Side-chain swaps in a nanobody against a bacterial DUF2325 domain-containing protein

The target, a bacterial DUF2325 domain-containing protein, has the sequence: MSVVIVGGNDRMAGRYKDICSSYKCKSKVFTQMPADFENKIGKPDLVIVFTGTCSHKMLGGVKKHTEKSGTPVRHLHSSSASALKNLLSEYRS

The binder is a nanobody that starts as: QVKLQESGGGLVQPGGSLRLSCASSVPVSKLLQMGWYRQAPGKQRELVAGITRFGRTFYADSVKGRFTISRDDAKNTVFLQMNSLTTEDTAVYYCNALILGSSSISQYWGQGTQVTVSS

The predicted pose of the binder on its target:
């Protein structure tokens, strides 16, 4: 299962990847908006947005891309490790 | 193969209510998630509401407080209760289901049901 994470703290990017890997998920983590962001999202199985730490530009890019592609999106206000684990447990048991 | 059949769409006045149903050909307890999307003319298909296999619900901001998603595992059916409807809610509503394959998620879609909110 492939996951794209948008938002969160820069210092947590490695931790987010480790958490996804522990749930047998491949991941890309975007804590800041890169060039060509919408194309870099690609076609993951799931997009997770940390709304409390995500810029309006990033939120808009995710919305535009995922509405066009039909990719499932989940929003989390908290960007903590436990919030991510709780969400991933709903898709990986 | 998951087959989804929507029902309950129709014409309603602003401020009115409708309840949509989506019947699944497989037990809803075996699906990772079911949900509702909508597509208005000239717009992209957008998420409205979802419910996970553990019963957790989530909503688009535009419908929070007005719409309620629920499921009935015995009937293999998911419902969308839509209250306080406005003309901005006019769209084709699609049922969606997610199932986990060996390495990825598969999505399944219904044929859609028209909801028209008109004064």
């Amino acid at each position: 299962m492939s996951v794209v994470i948008v938002g969160g703290n820069d210092r947590m990017a490695g931790r987010y990847k480790d958490i996804c890997s522990s749930y047998k998920c491949k991941s890309k983590v975007f804590t800041q908006m890169p060039a060509d962001f919408e194309n870099k999202i690609g076609k993951p199985d799931l997009v997770i947005v940390f709304t409390g730490t995500c810029s309006h530009k990033m939120l808009g890019g995710v919305k535009k891309h995922t509405e066009k592609s039909g990719t499932p999106v989940r929003h989390l206000h908290s960007s903590s490790a436990s919030a991510l684990k709780n969400l991933l447990s709903e898709y990986r048991s | 193969q998951v087959k989804l059949q929507e029902s309950g769409g129709g014409l309603v006045q602003p401020g009115g209510s409708l309840r949509l149903s989506c019947a699944s050909s497989v037990p809803v307890s075996k699906l990772l998630q079911m949900g509702w999307y909508r597509q208005a003319p000239g717009k992209q298909r957008e998420l409205v509401a979802g419910i996970t296999r553990f019963g957790r619900t989530f909503y688009a901001d535009s419908v929070k407080g007005r719409f309620t998603i629920s499921r009935d595992d015995a009937k293999n059916t998911v419902f969308l209760q839509m209250n306080s409807l406005t003309t901005e809610d006019t769209a084709v509503y699609y049922c969606n289901a997610l199932i986990l394959g060996s390495s990825s998620i598969s999505q399944y879609w219904g044929q859609g049901t028209q909801v028209t909110v008109s004064s």

The site includes target Glu90, on a helix, and the tail that follows it, Tyr91 to Ser93. Target Met1 and Arg74 contribute from strands, and Asp45, Gly70 and Pro72 from loops. Residues are numbered sequentially along each chain, without an antibody scheme. All structures and binding outcomes here are computed, and none is measured. Each mutant is built on and compared with the baseline, the best design so far.

The first mutant changes binder Phe54 to Arg in CDR2 and Gln107 to Thr in CDR3. The predicted effect on affinity is severely detrimental. In the baseline, Phe54 rests against target Glu90, while Gln107 hydrogen-bonds to the backbone of target Gly70 and touches Pro72. The mutant cannot be placed reliably on the target, and neither swap can be singled out.

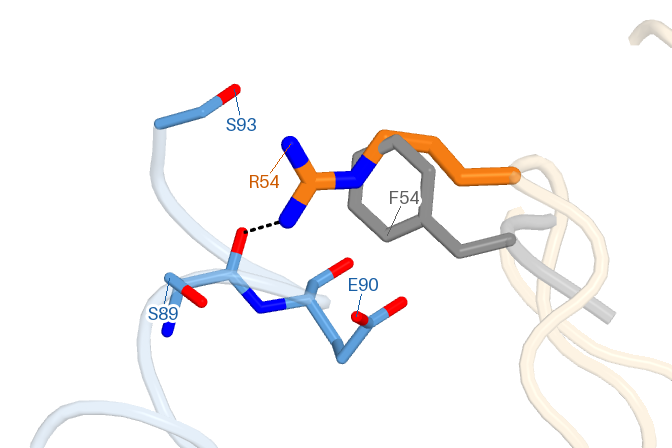
Binder Phe54 to Arg, with the old side chain gray, the new one orange, and target Ser89, Glu90 and Ser93 blue. These views use one predicted model apiece and draw its polar contacts as dashes; the text follows the consensus of the predictions, so the two can differ.

Next, binder Ile105 to Leu is expected to weaken the complex greatly. Ile105 lies against target Met1 and Asp45, and its backbone hydrogen-bonds to Asp45. With leucine, no dependable binding arrangement emerges. Since the two side chains are isomers, the position probably depends on shape as well as hydrophobicity.

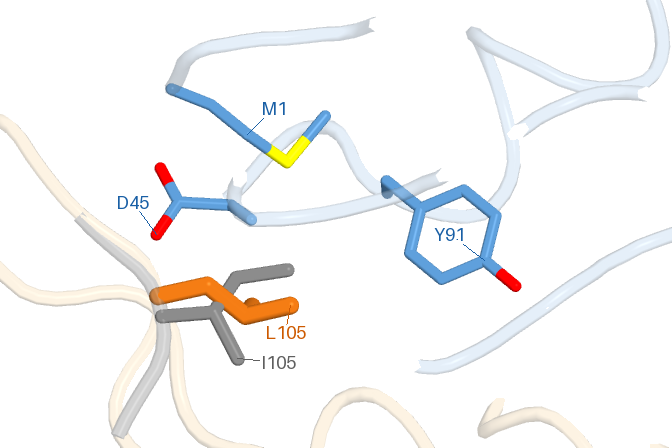
Binder Ile105 to Leu, with target Met1, Asp45 and Tyr91.

With binder Leu98 to Met and Ile105 to Tyr, predicted affinity worsens sharply. Leu98 normally contacts target Pro72, but the mutant's placement is too uncertain to give new contacts. A bulky ring at 105 may fit poorly, although the methionine could also contribute.

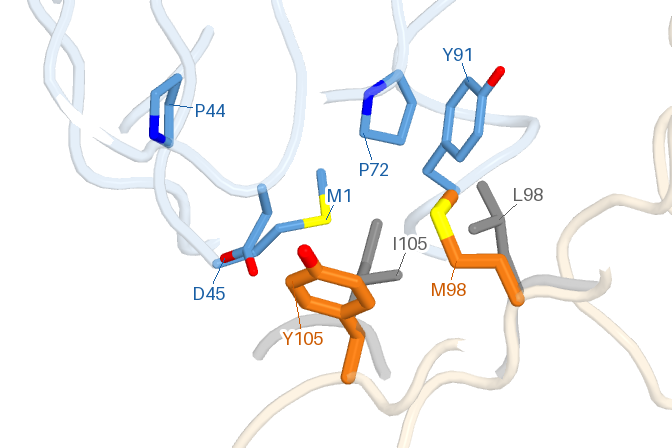
Binder Ile105 to Tyr and Leu98 to Met, laid onto the baseline pose, with target Met1, Asp45, Pro72 and Tyr91.

Swapping binder Phe58 to Trp and Ile105 to Lys is expected to weaken binding. Tryptophan keeps phenylalanine's contact with target Arg74, but lysine finds no lasting partner, even in acidic target Asp45. Binder Leu98 and Leu100 also lose target Pro72 and Arg92, respectively. A loosened CDR3 may outweigh a new hydrogen bond from binder Thr52 to target Glu90.

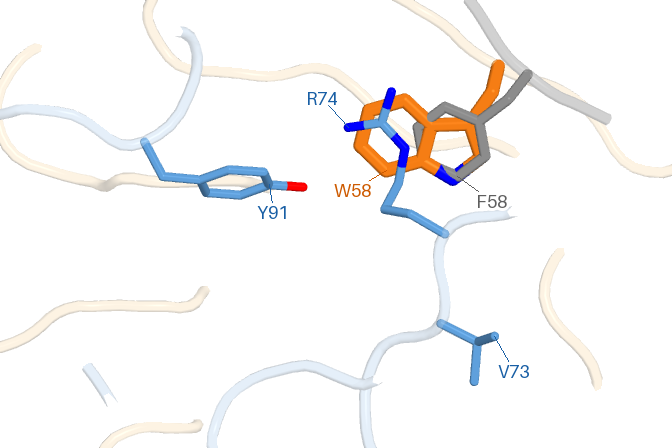
Binder Phe58 to Trp, with target Val73, Arg74 and Tyr91.

If the binder is given Ser103 to Gly, it is predicted to bind better. Both residues make the same backbone-to-backbone hydrogen bond with target Met1, and binder Leu100 loses contact with target Arg92, so the contacts do not explain the gain. Glycine allows backbone angles that other residues find costly, which may ease the loop into place. This mutant becomes the baseline.

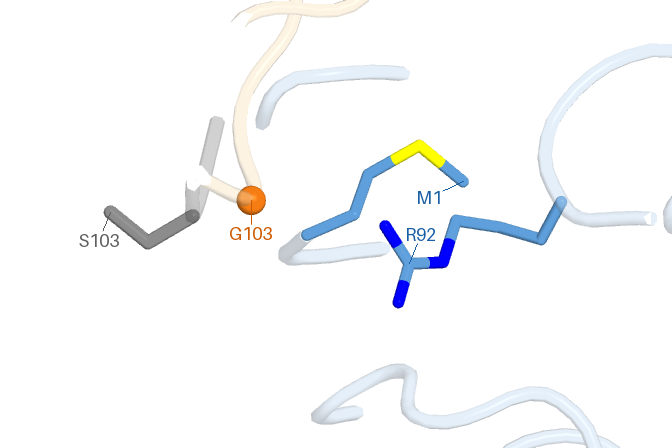
Binder Ser103 to Gly, with target Met1 and Arg92.

Consider binder Arg56 to Thr with Ser104 to Arg. The prediction is enhanced binding. Position 56 trades packing and a salt bridge with target Glu90 for a hydrogen bond to the same residue. Position 104, which only grazes target Asp45 as serine, now forms a salt bridge with it. Each acidic residue thus has a suitable partner, and either swap may account for the gain. Both enter the baseline.

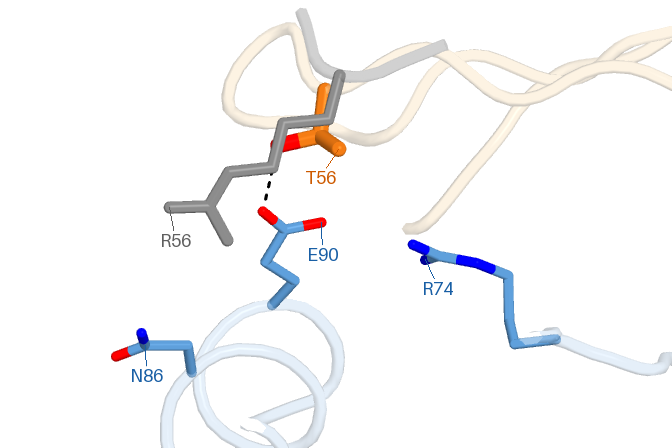
Binder Arg56 to Thr, with target Arg74, Asn86 and Glu90.

For binder Arg53 to Lys with Phe58 to Arg, the computed effect on affinity is strongly detrimental. In the baseline, Arg53 hydrogen-bonds to the backbone of target Arg92, and Phe58 lies against target Arg74. The mutant has no trustworthy pose. An aromatic ring is a good neighbor for arginine, whereas a second positive charge may repel it, though the swap at 53 could matter too.

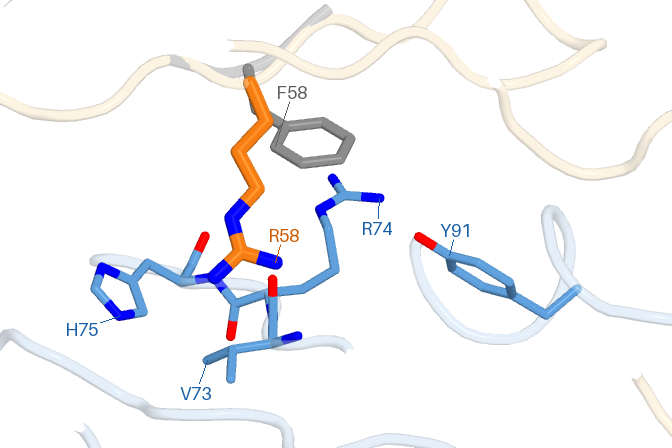
Binder Phe58 to Arg, laid onto the baseline pose, with target Val73, Arg74, His75 and Tyr91.

Binder Thr52 to Pro with Gly103 to Tyr is expected to leave the complex much weaker. Proline still touches target Glu90 but lacks threonine's hydrogen bond to it, and binder Phe54 and Thr56 lose their hold on that glutamate too. Tyrosine gives up the backbone bond to target Met1 and merely brushes Asp45. Both CDR2 and CDR3 appear disturbed.

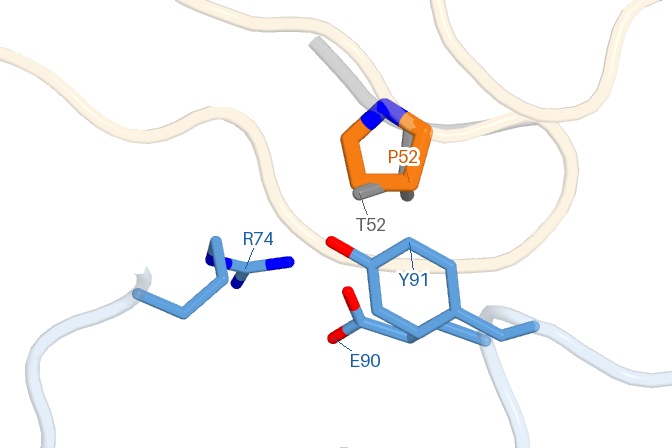
Binder Thr52 to Pro, with target Arg74, Glu90 and Tyr91.

The next mutant takes binder Leu32 to Thr, in CDR1, and Phe58 to Leu. Predicted affinity falls steeply. Position 32 still meets target Tyr91 and position 58 still meets target Arg74, so the contacts offer no clear cause. The smaller side chains may cover their partners less well.

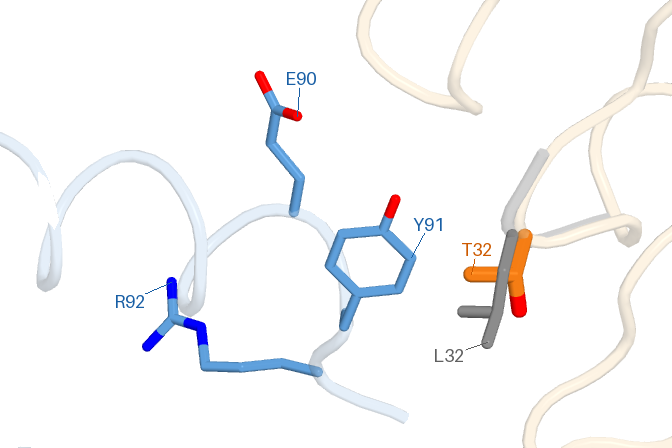
Binder Leu32 to Thr, with target Glu90, Tyr91 and Arg92.

Changing binder Ile105 to Arg and Gln107 to Thr is expected to weaken binding greatly. Arginine keeps none of isoleucine's contacts with target Met1 and Asp45, and threonine, shorter than glutamine, loses the hydrogen bond to target Gly70. The bond between binder Gly103 and target Met1 also disappears. A new one from binder Ser106 to target Asp45 apparently cannot compensate.

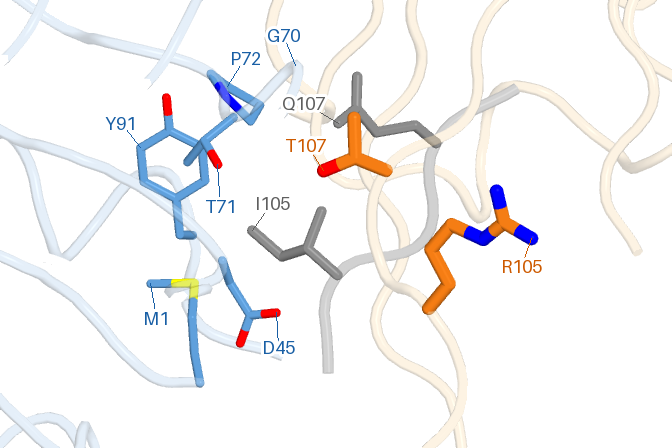
Binder Gln107 to Thr and Ile105 to Arg, with target Met1, Asp45, Gly70 and Pro72.

Given Thr52 to Ala and Gly103 to Ala, the binder is predicted to bind worse. Ala103 preserves the backbone bond to target Met1. Ala52, having no hydroxyl, loses the hydrogen bond to target Glu90 and hardly reaches it, and binder Arg53 releases the backbone of target Arg92. These losses suggest a cost in CDR2, without ruling out one at 103.

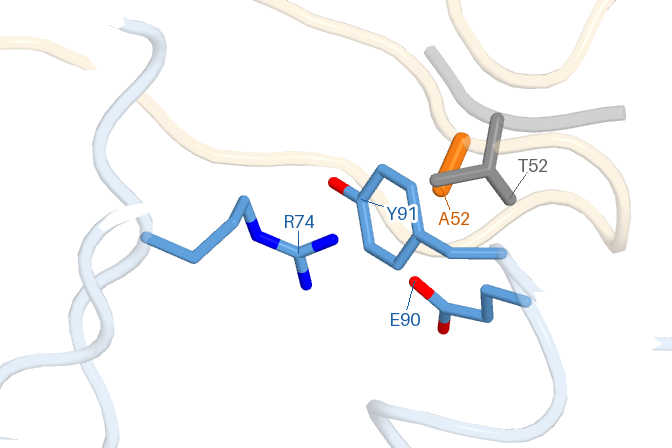
Binder Thr52 to Ala, with target Arg74, Glu90 and Tyr91.

Now take binder Leu32 to Asn with Ser106 to Leu. The prediction is stronger binding. Asparagine retains leucine's contact with target Tyr91 and adds hydrogen bonds to the backbone of Glu90 and Arg92, a role suited to an amide that can both donate and accept. Binder Phe54 also gains target Ser89, and binder Leu100 gains target Met1. Position 106 has no persistent contact before or after, which makes Asn32 the likelier cause, though it is not tested alone. Both swaps join the baseline.

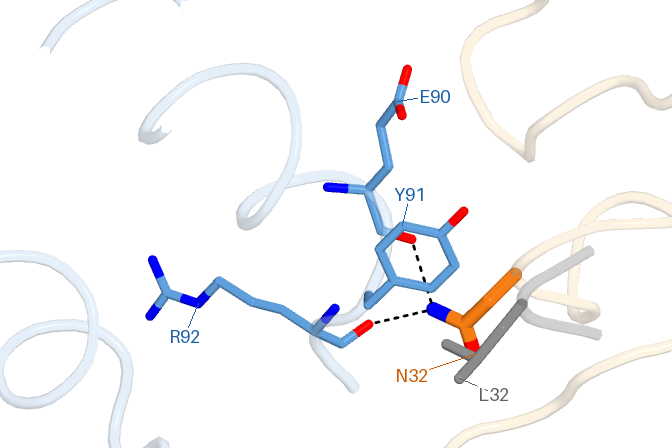
Binder Leu32 to Asn, with target Glu90, Tyr91 and Arg92.

For binder Asn32 to Thr with Thr52 to Ser, the modelled effect on affinity is detrimental. Thr32 touches target Tyr91 but makes neither of asparagine's backbone bonds. Ser52 stays against target Glu90 without hydrogen-bonding to it, and binder Thr56 loses its bond there as well. A hydroxyl alone may be insufficient at 52, where threonine's methyl group could help orient it.

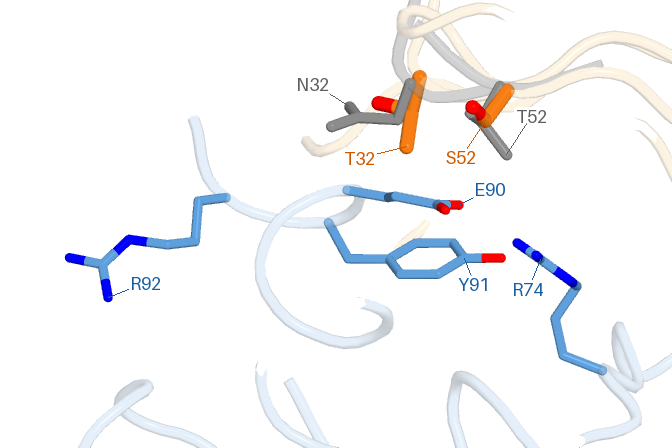
Binder Asn32 to Thr and Thr52 to Ser, with target Arg74, Glu90, Tyr91 and Arg92.

Binder Thr56 to Pro with Leu100 to Asn is expected to leave the complex about as stable. Proline forfeits the hydrogen bond to target Glu90. Asparagine keeps leucine's contacts with target Arg92 and Ser93, loses Met1 and bonds to the backbone of Tyr91. The changes may cancel, or each may matter little. The baseline stays as it is.

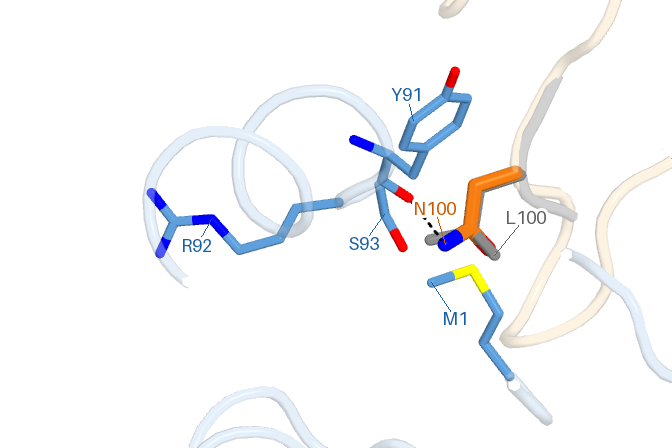
Binder Leu100 to Asn, with target Met1, Tyr91, Arg92 and Ser93.

With binder Leu100 to Ile and Arg104 to Asn, predicted affinity worsens. Isoleucine keeps target Ser93 but exchanges Met1 and Arg92 for Tyr91. In this baseline Arg104 only skims target Asp45, as does its replacement, so a broken salt bridge is not an evident cause. Altered packing at 100 or weaker long-range attraction at 104 could be responsible.

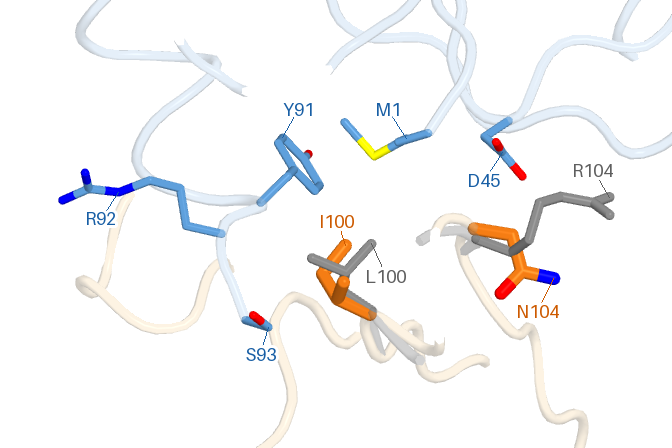
Binder Leu100 to Ile and Arg104 to Asn, with target Met1, Asp45, Tyr91, Arg92 and Ser93.

Swapping binder Phe54 to Leu and Leu100 to Met is expected to leave binding much as it is. Leu54 keeps target Glu90 but loses Ser89, while Met100 adds target Tyr91 to leucine's contacts. Binder Gln107 slips off target Pro72. A ring seems dispensable at 54, at least in this pairing, and neither swap is kept.

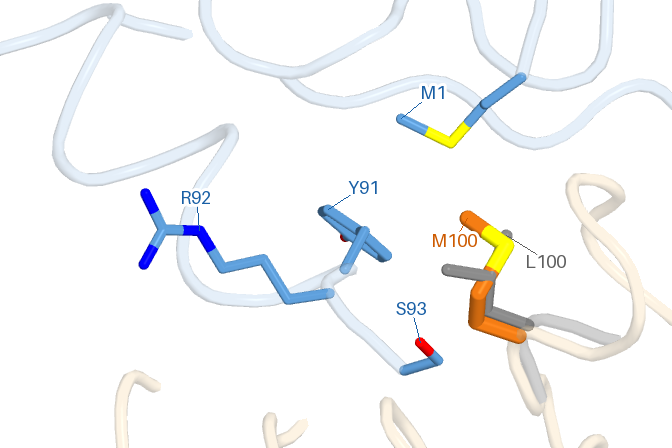
Binder Leu100 to Met, with target Met1, Tyr91, Arg92 and Ser93.

If the binder receives Ile105 to Val, it is predicted to bind worse. Valine retains the contacts with target Met1 and Asp45, including the hydrogen bond, but loses Tyr91, which isoleucine reaches in this baseline. Together with the leucine mutant, this suggests that both isoleucine's branching near the backbone and its extra carbon matter.

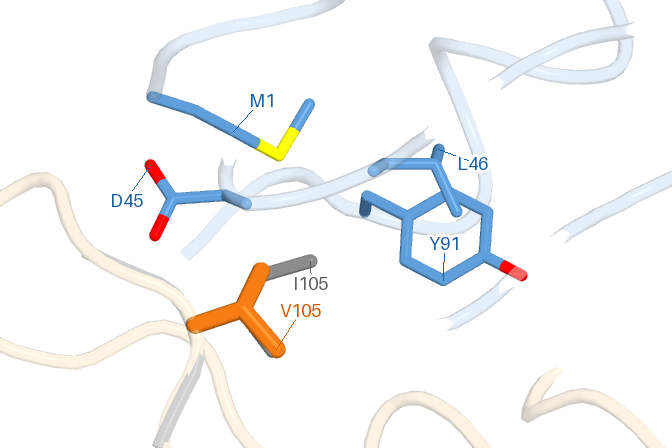
Binder Ile105 to Val, with target Met1, Asp45, Leu46 and Tyr91.

Consider binder Leu100 to Lys. The prediction is essentially unchanged binding. Lysine keeps target Met1, Arg92 and Ser93 and adds Tyr91, while binder Gln107 loses target Pro72. Lysine's hydrocarbon stem probably stands in for leucine. The swap is not adopted.

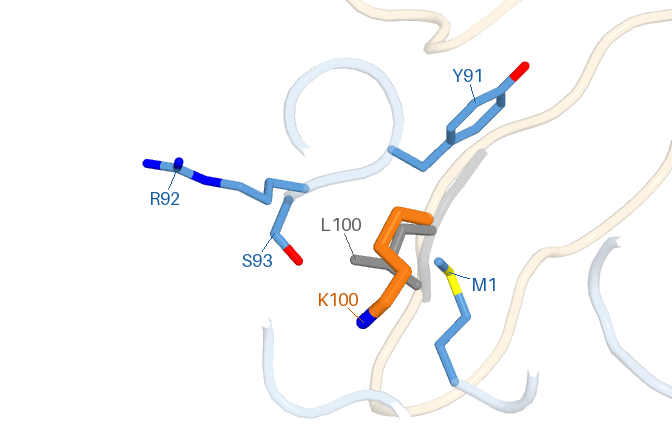
Binder Leu100 to Lys, with target Met1, Tyr91, Arg92 and Ser93.

The best design therefore carries Leu32 to Asn, Arg56 to Thr, Ser103 to Gly, Ser104 to Arg and Ser106 to Leu. It is predicted to bind far better than the starting nanobody, with a confidently modelled interface. Its sequence is: QVKLQESGGGLVQPGGSLRLSCASSVPVSKLNQMGWYRQAPGKQRELVAGITRFGTTFYADSVKGRFTISRDDAKNTVFLQMNSLTTEDTAVYYCNALILGSGRILQYWGQGTQVTVSS

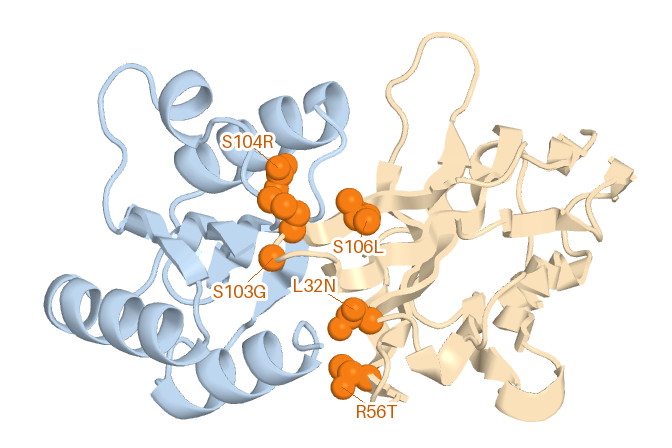
The final complex, with the target pale blue, the binder pale orange and side chains that differ from the start as orange spheres.

Against this target, the predictions favor a CDR3 with isoleucine at 105, fitted against target Met1, Asp45 and Tyr91, and glycine at 103, bonded to the backbone of target Met1. Single swaps support both choices. Paired swaps suggest polar side chains of suitable reach elsewhere on the binder: Asn32 and Arg53 for the backbone around the target's tail, Thr52 for target Glu90 and Gln107 for target Gly70. They also point to aromatic Phe58 against target Arg74, and to binder Thr56 and Arg104 as a pair.

Binder position 100 is more forgiving, with lysine, methionine and asparagine all appearing in mutants of unchanged predicted affinity. The predictions disfavor reshaping, shortening or charging the side chain at 105. With less certainty about each individual swap, they also disfavor enlarging 103, replacing the phenylalanine at 58, and giving up the hydrogen bonds at 32, 52 and 107.